Side-chain changes in a minibinder modeled against glycine cleavage system H protein

Target, glycine cleavage system H protein: MSIPKDLRYSGEHEWVKVEGEKARIGITHFAQSELGDIVFVELPEVGAEIKADEPFGSVESVKTVSELYAPINGTVVEVNEDLDDSPEFVNESPYEKAWMIVVEPSDASEIEKLMTAEQYEEMTQED

Starting design, a 70-residue minibinder: PFSFAFQKLLNAPYAYRNLRKTKRAIEYLIYLIAKYLIVGDEGVTEETFRNRVEALEFYIMRYRNLKRQQ

Computed backbone of the complex, before any changes:
């Protein structure tokens, strides 16, 4: 299972990639595999505020509907509109094509409090 | 896993009830089911196939209900 080393991870299976003063957010390979086939993705609009540990969007799979939880506080500056018509990218390319939002973090130091790839891998093996 | 019971309400957010998106979900599921039956699809289990068929029935019913409300 792929867990990129250069990302940070939340306990709700979101990944964060630091891109200068911005942060790119999506869900992990593990998350999409547990959800199954994704058929809907609902994302916020540009300008929306996200709050850590609160929902920022949702995904619907053939098995369930799951909320997407913000890993950090920030303001949405970009949304991946490809997921509106191609939600299957979440299954096919969770780390590349299926990034969900780009945010300007309210406090970039929050990113360093998230899990490393090693910590996230250990958490996903609990069961 | 993280797919525990959060509200599965009939009042799902508007995106779940969007007629256009529901139709797309139906079309995509039909494609996946047909691919499995006709060509085969590596890594697709019988359980995954069954889940897709059940979801197709669900989204067809949702589509008809949404259509009726127009």
């Amino acid at each position: 299972m792929s867990i990129p080393k250069d990302l940070r991870y939340s306990g709700e299976h979101e990944w964060v990639k630091v891109e200068g003063e911005k942060a790119r957010i999506g869900i992990t390979h593990f998350a999409q595999s547990e959800l199954g086939d994704i058929v809907f993705v609902e994302l916020p609009e540009v300008g929306a505020e996200i709050k850590a540990d609160e929902p920022f969007g949702s995904v619907e799979s053939v098995k369930t509907v799951s909320e997407l939880y913000a890993p950090i506080n920030g303001t949405v500056v970009e949304v991946n509109e490809d997921l509106d018509d191609s939600p299957e990218f979440v299954n096919e390319s969770p780390y590349e094509k299926a990034w969900m939002i780009v945010v300007e973090p309210s406090d970039a130091s929050e990113i360093e409090k998230l899990m490393t790839a090693e910590q996230y891998e250990e958490m996903t093996q609990e069961d | 896993p993280f797919s525990f019971a959060f509200q599965k309400l009939l009042n799902a957010p508007y995106a779940y009830r969007n007629l256009r998106k529901t139709k797309r979900a139906i079309e995509y599921l039909i494609y996946l089911i047909a691919k499995y039956l006709i060509v085969g699809d590596e890594g697709v289990t019988e359980e995954t196939f069954r889940n897709r068929v059940e979801a197709l029935e669900f989204y067809i019913m949702r589509y008809r209900n949404l259509k009726r409300q127009q």

The starting design sat with two helices against an acidic surface. On helix 1, R20, K21 and R24 formed salt bridges to target D84 or D85, while K21, A25 and Y28 lay against target F40, V39 and E88, respectively. Helix 2 paired R52 with target D37 and R62 with target E60, and loop residue K8 rested on target T64. All structures and binding changes described here were computed, not measured. Each variant was built from and compared with the best design so far, called the reference.

Variant 1. L32→K replaced a helix 1 leucine that grazed target D37, and R52→N replaced the helix 2 arginine salt-bridged to it. Modeling suggested that the binder lost affinity. No reliable complex emerged. Loss of the charge pair may have contributed, but the two changes were not separated.

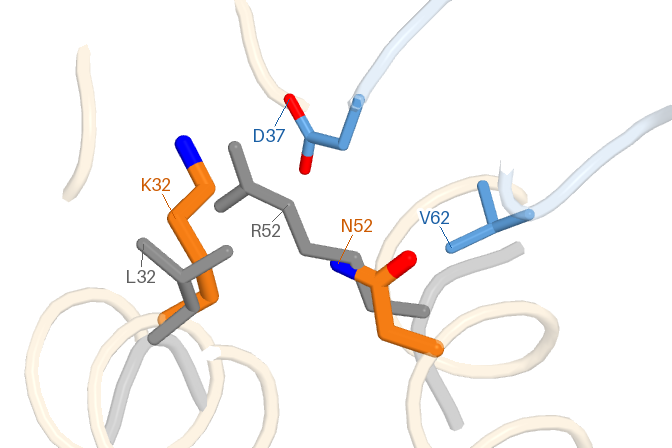
L32→K and R52→N near target D37 and V62, with old side chains gray, new ones orange and target residues blue. Dashes in these pictures mark polar contacts in a single prediction; the text goes by what most predictions agree on, which may be fewer bonds.

Variant 2. Y59→T and R62→V altered helix 2, where Y59 had lain on target V39 and hydrogen-bonded to target E60, and R62 had paired with E60. Predicted affinity decreased, and the binder's placement became uncertain. Both replacements were short and β-branched, probably ill suited to a helix and unable to reach E60.

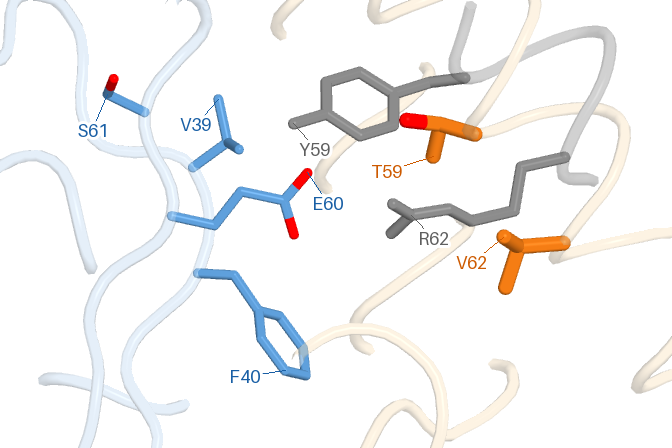
Y59→T and R62→V with target V39, F40, E60 and S61.

Variant 3. F6→Y in the loop and N18→L on helix 1 replaced residues without steady target contacts. Modeled in complex, the variant appeared to be a much stronger binder. Y6 remained unengaged, but L18 settled on target F40 as the pose shifted. Binder R17 gained a salt bridge to target D84 and K21 one to target E42, while R20 lost its bridge to D84. Covering the aromatic ring with leucine was a plausible cause, though not isolated. Both changes were carried forward.

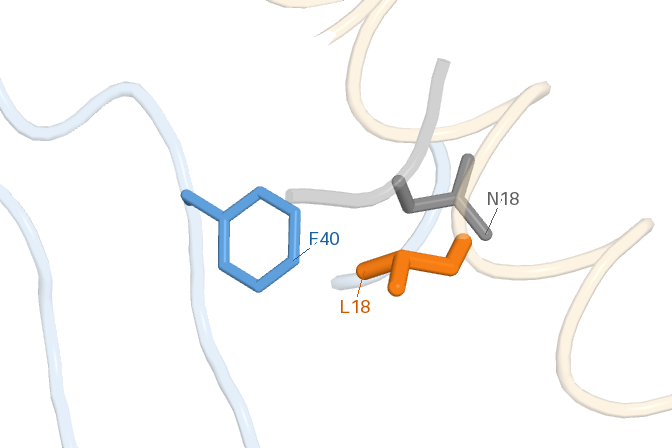
N18→L beside target F40.

Variant 4. Y6→H changed a loop residue that had no steady contact. The variant was predicted to bind about as tightly as the reference. Histidine also stayed unengaged, and the change was not kept.

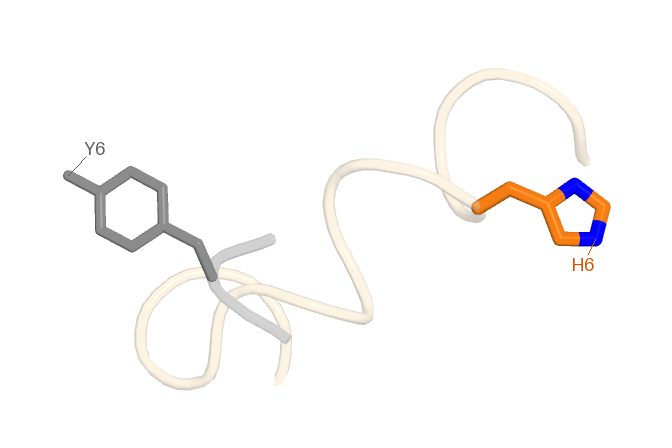
Y6→H, with the old binder laid onto the new pose and no target residue close enough to draw.

Variant 5. Y6→H, at the unengaged loop position, was combined with N51→D on helix 2, where asparagine had rested on target V62. Modeling indicated a loss of affinity. D51 only brushed target V62 and K63, and binder L29 left target V39. Since Y6→H alone had been neutral, the aspartate was the likely cause, perhaps by placing negative charge beside a nonpolar residue on an acidic target.

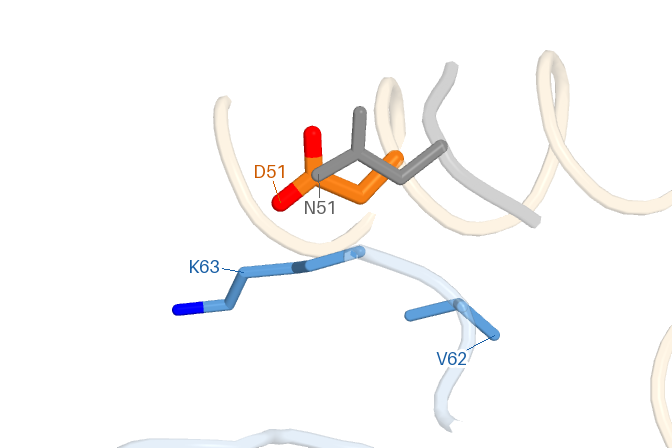
N51→D with target V62 and K63.

Variant 6. K21→W replaced a helix 1 lysine that lay against target F40, hydrogen-bonded to the V41 backbone and bridged E42 and D84. Computed affinity fell sharply, and no dependable pose was found. Tryptophan could supply neither salt bridge and may have been too bulky.

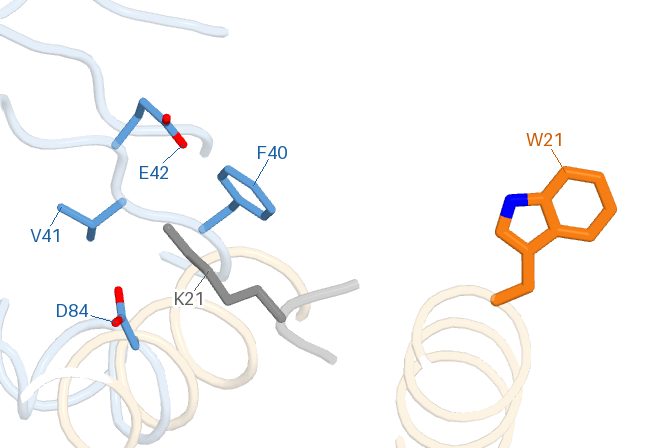
K21→W laid onto the earlier design's pose, with target F40, V41, E42 and D84.

Variant 7. Y6→H in the loop was paired with Y16→P on helix 1; neither tyrosine had a steady contact. In the model, the variant appeared to be a stronger binder. H6 now hydrogen-bonded to the target S61 backbone and lay on T64 and V65, while binder L9 reached target E60 and V65. P16 made no steady contact. Because histidine alone had been neutral, proline may have helped by restricting the backbone and orienting the preceding loop. Both changes were carried forward.

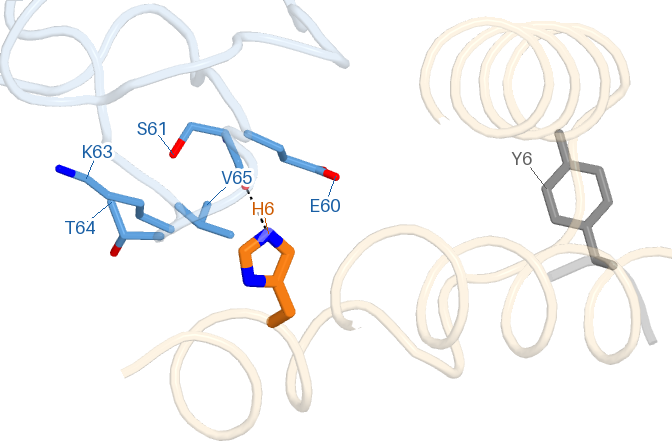
Y6→H, with the old binder laid onto the new pose, beside target E60, S61, K63, T64 and V65.

Variant 8. Y28→K replaced a helix 1 ring that rested on target E88. The variant was predicted to bind far less tightly. K28 formed a salt bridge with E88, but binder A25 lost its contact with target V39. An exposed charge pair apparently could not replace the broad packing surface of tyrosine.

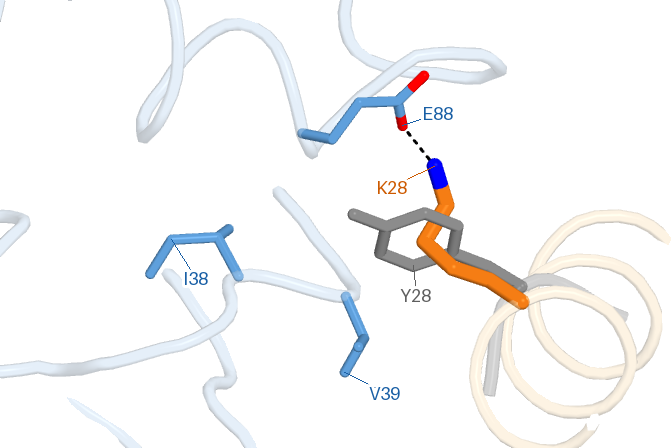
Y28→K with target I38, V39 and E88.

Variant 9. A12→P changed a loop alanine without steady target contacts. Modeling suggested that the binder gained affinity. Proline made no steady contact either, but the pose shifted and binder F2 settled on target H13, A31 and L35. Binder H6 gave up its packing on target T64, and L9 left target E60 and V65. A stiffer loop may have steered the N-terminus toward its new site. The change was carried forward.

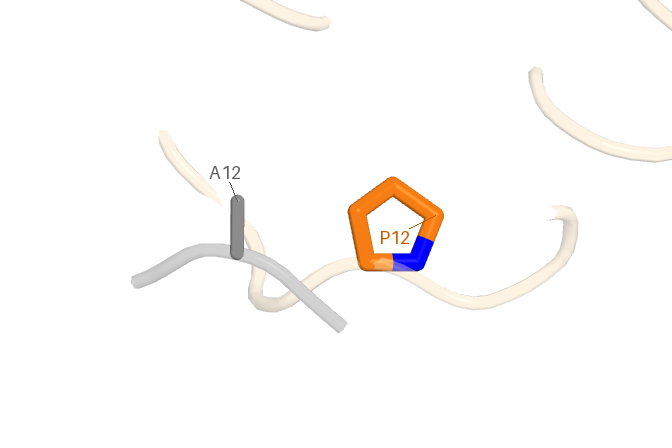
A12→P, with no target residue close enough to draw.

Variant 10. R24→Y replaced a helix 1 arginine that hydrogen-bonded to the target D84 backbone and lay along D85 and P87. Predicted affinity decreased. Y24 kept the packing and hydrogen-bonded to target E88, but the pose shifted and binder S3, F4 and H6 lost contacts. Arginine's charge and backbone bond probably suited this acidic patch better.

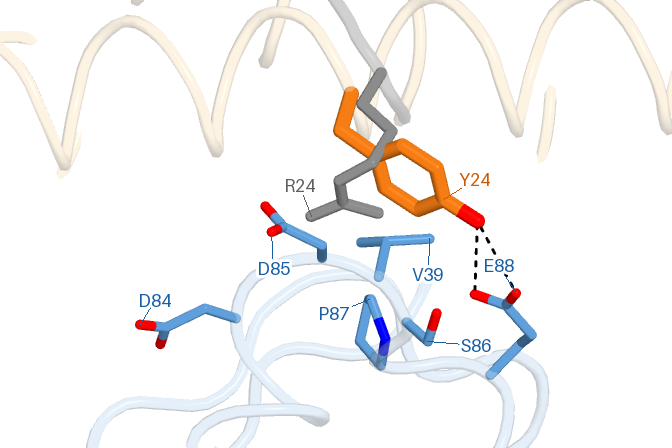
R24→Y with target V39, D84, D85, P87 and E88.

Variant 11. F4→Y and K8→M altered the loop. F4 had packed against target E67 and shared a backbone hydrogen bond with it; K8 had lain among target E60 and V62 to V65, hydrogen-bonding to the V62 backbone. The modeled variant appeared to be a much weaker binder. Neither replacement held a steady contact, and binder F2 left its site as the pose shifted. The separate contributions were unresolved.

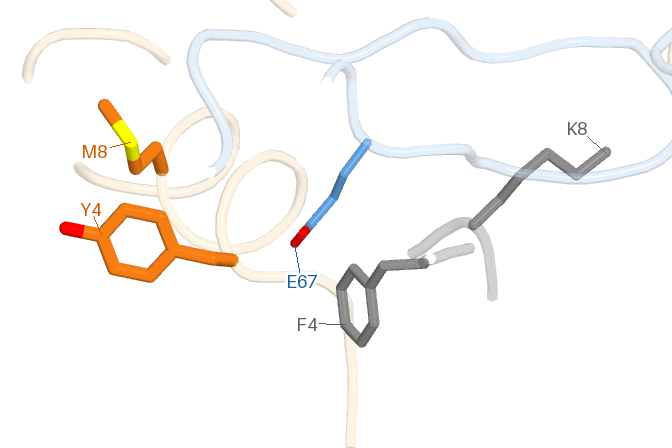
F4→Y and K8→M, with the old binder laid onto the new pose, and target E67.

Variant 12. K8→F replaced the same loop lysine, nested against target E60 and V62 to V65. The variant was predicted to bind far less tightly. F8 found no steady partner, the pose shifted and binder F2 again came away. Like methionine, phenylalanine lacked the charged, hydrogen-bonding tip that probably pinned the loop.

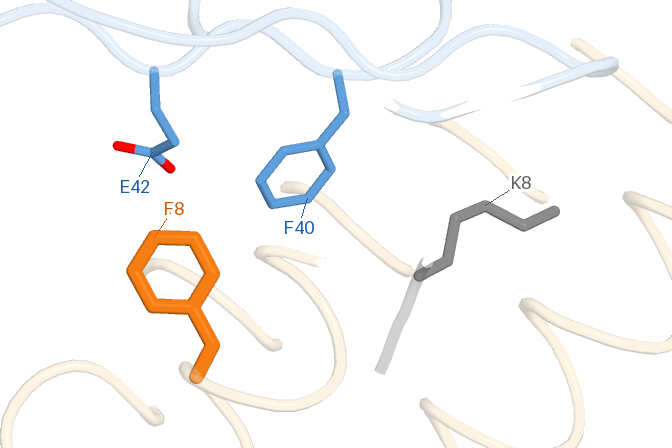
K8→F, with the old binder laid onto the new pose, and target F40 and E42.

Variant 13. A5→L enlarged a loop residue that skimmed target T64, V65 and S66, and R52→Y replaced the helix 2 partner of target D37. Modeling pointed to a loss of affinity. L5 made no steady contact, while Y52 hydrogen-bonded to D37 and lay on target V62. The pose shifted, with binder Y28, L29 and L32 gaining contacts and F2 losing its own. Either change could have been responsible.

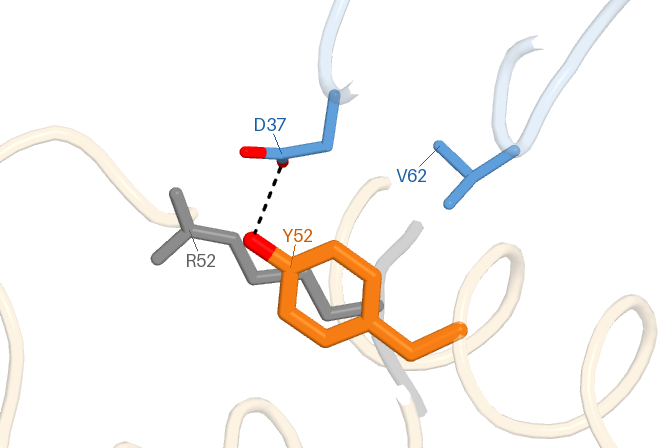
R52→Y beside target D37 and V62.

Variant 14. R52→Y was made alone, again replacing the arginine salt-bridged to target D37. Computed affinity decreased. Y52 and helix 1 made the same new contacts as in variant 13, but binder K8 lost its packing on target V62 and T64, and Y59 its packing on target E60. A neutral hydrogen bond seemed an inadequate substitute for the charge pair.

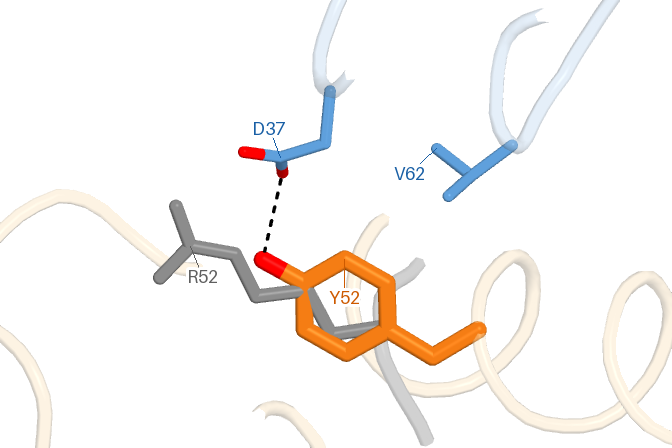
The single change R52→Y with target D37 and V62.

Variant 15. F2→M replaced the loop ring lying on target H13, A31, E34 and L35. In the model, the variant appeared to be a much weaker binder. M2 made no steady contact, the pose shifted, and binder S3, F4 and H6 lost contacts with target E12, E67 and T64, respectively. Hydrophobicity alone seemed insufficient to hold the N-terminus.

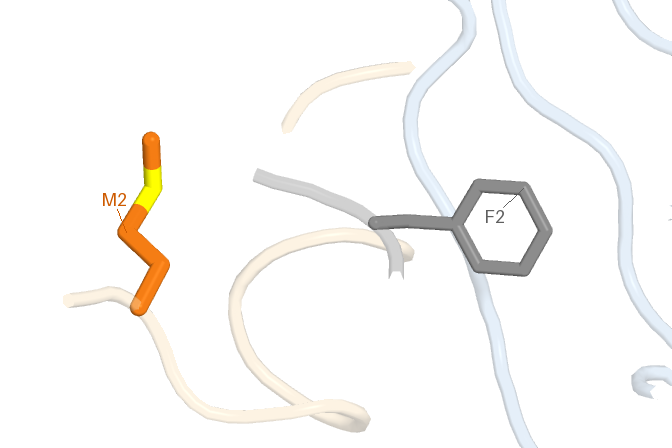
F2→M, with the old binder laid onto the new pose and no target residue close enough to draw.

Variant 16. K21→I replaced the helix 1 lysine that lay on target F40 and bridged E42 and D84. The variant was predicted to bind far less tightly, and no reliable complex formed. With the smaller isoleucine faring like tryptophan, lost charge was a likelier explanation than bulk.

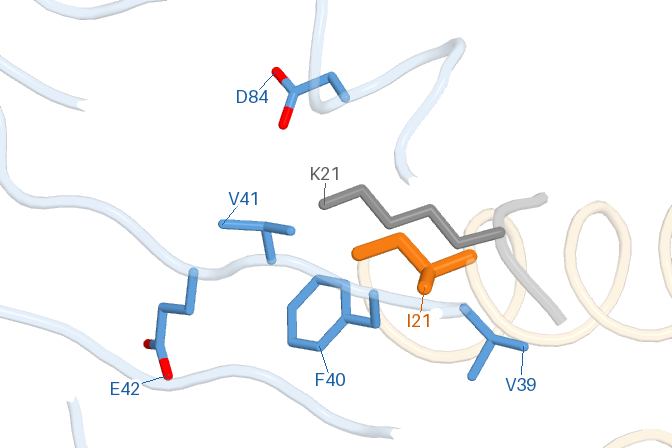
K21→I with target V39, F40, V41, E42 and D84.

Variant 17. F2→N put a small polar residue in place of the loop ring on target H13, A31, E34 and L35. Modeling suggested a large loss of affinity. N2 was unengaged, and binder S3, F4 and H6 lost the same contacts as with methionine. Both results implied that a broad, rigid ring anchored this segment.

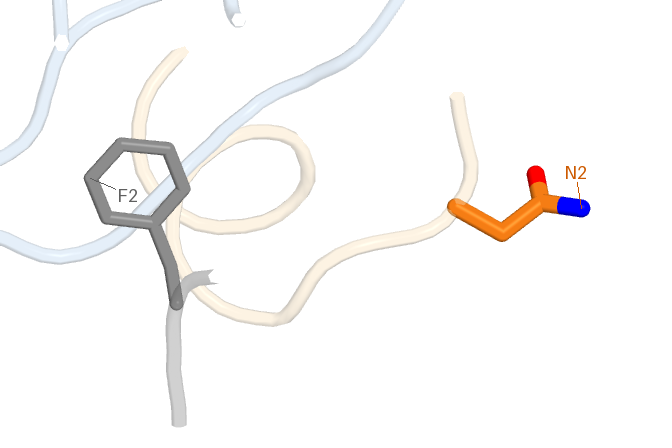
F2→N, with the old binder laid onto the new pose and no target residue close enough to draw.

Variant 18. A5→L, at the loop position skimming target T64 to S66, was combined with R17→K on helix 1, where arginine had bridged target E42 and D84. Predicted affinity decreased. K17 kept only the D84 bridge, L5 was unengaged, and binder F2 left its site. Lysine's narrower reach or crowding by leucine could have contributed; F2 had detached in both variants containing L5.

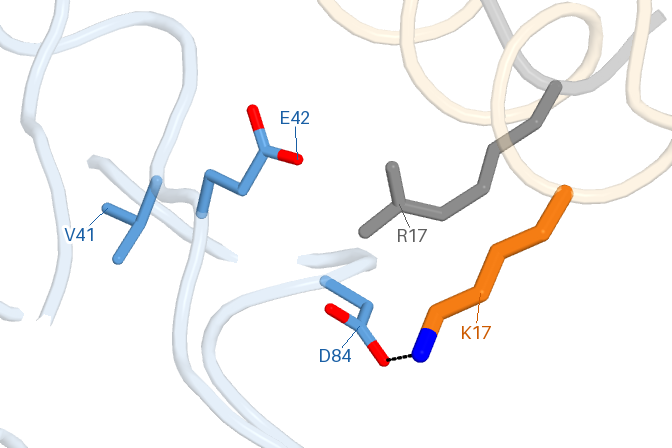
R17→K with target V41, E42 and D84.

Variant 19. N51→M and R52→N altered helix 2, where N51 had grazed target V62 and K63 and R52 had paired with target D37. The modeled variant appeared to be a much weaker binder. M51 rested on K63, N52 barely reached D37 and V62, and binder F2 detached as the pose shifted. The result fitted a need for arginine's charge at position 52, though methionine's share was unknown.

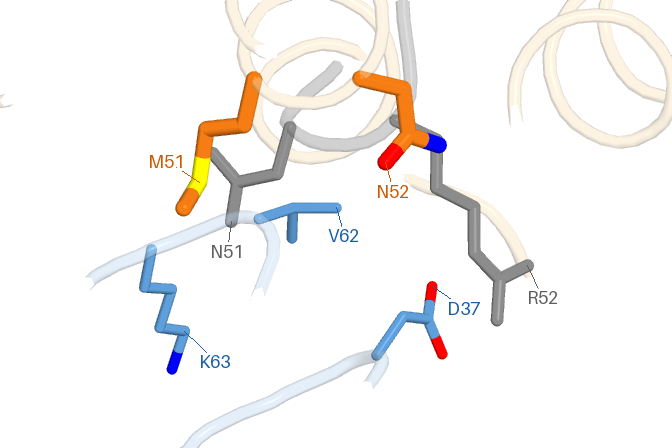
N51→M and R52→N with target D37, V62 and K63.

The best design overall was variant 9, which differed from the start by F6→H, A12→P, Y16→P and N18→L. It had a confidently modeled interface and was predicted to bind far more tightly than the starting design.

Final sequence: PFSFAHQKLLNPPYAPRLLRKTKRAIEYLIYLIAKYLIVGDEGVTEETFRNRVEALEFYIMRYRNLKRQQ

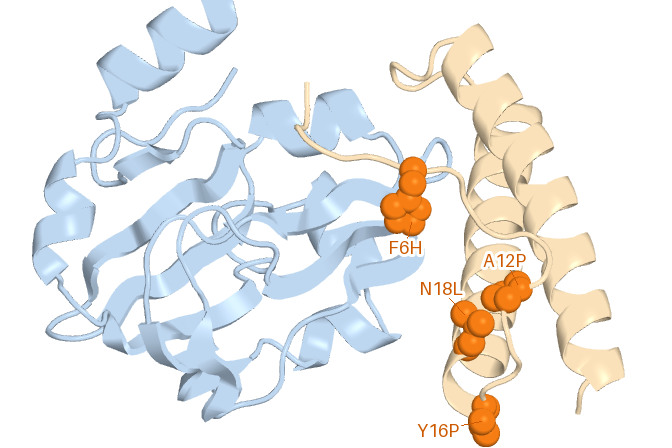
The final complex, with the target pale blue, the binder pale orange and side chains that differ from the start as orange spheres.

The predictions favored long, positively charged binder side chains facing the target's acidic groups: K21 and R17 at E42 and D84, R24 beside D84 and D85, and R52 at D37. They also favored broad packing surfaces, with Y28 on target E88, L18 on target F40, and Y59, alongside R62, at target E60. The evidence for R17, L18, Y59 and R62 came only from paired changes.

In the binder's loop, the predictions favored an aromatic F2 on the target patch around H13, A31 and L35, and K8 bonded to the target V62 backbone. Between them, F4 and H6 made backbone hydrogen bonds to target E67 and V65. Prolines at binder positions 12 and 16 probably helped by shaping the chain, since neither held the target directly.

The predictions disfavored neutral replacements for K8, K21, R24 or R52, loss of the rings at positions 2 and 28, and probably an acid at position 51. A new salt bridge or extra packing was not enough when established contacts were lost elsewhere.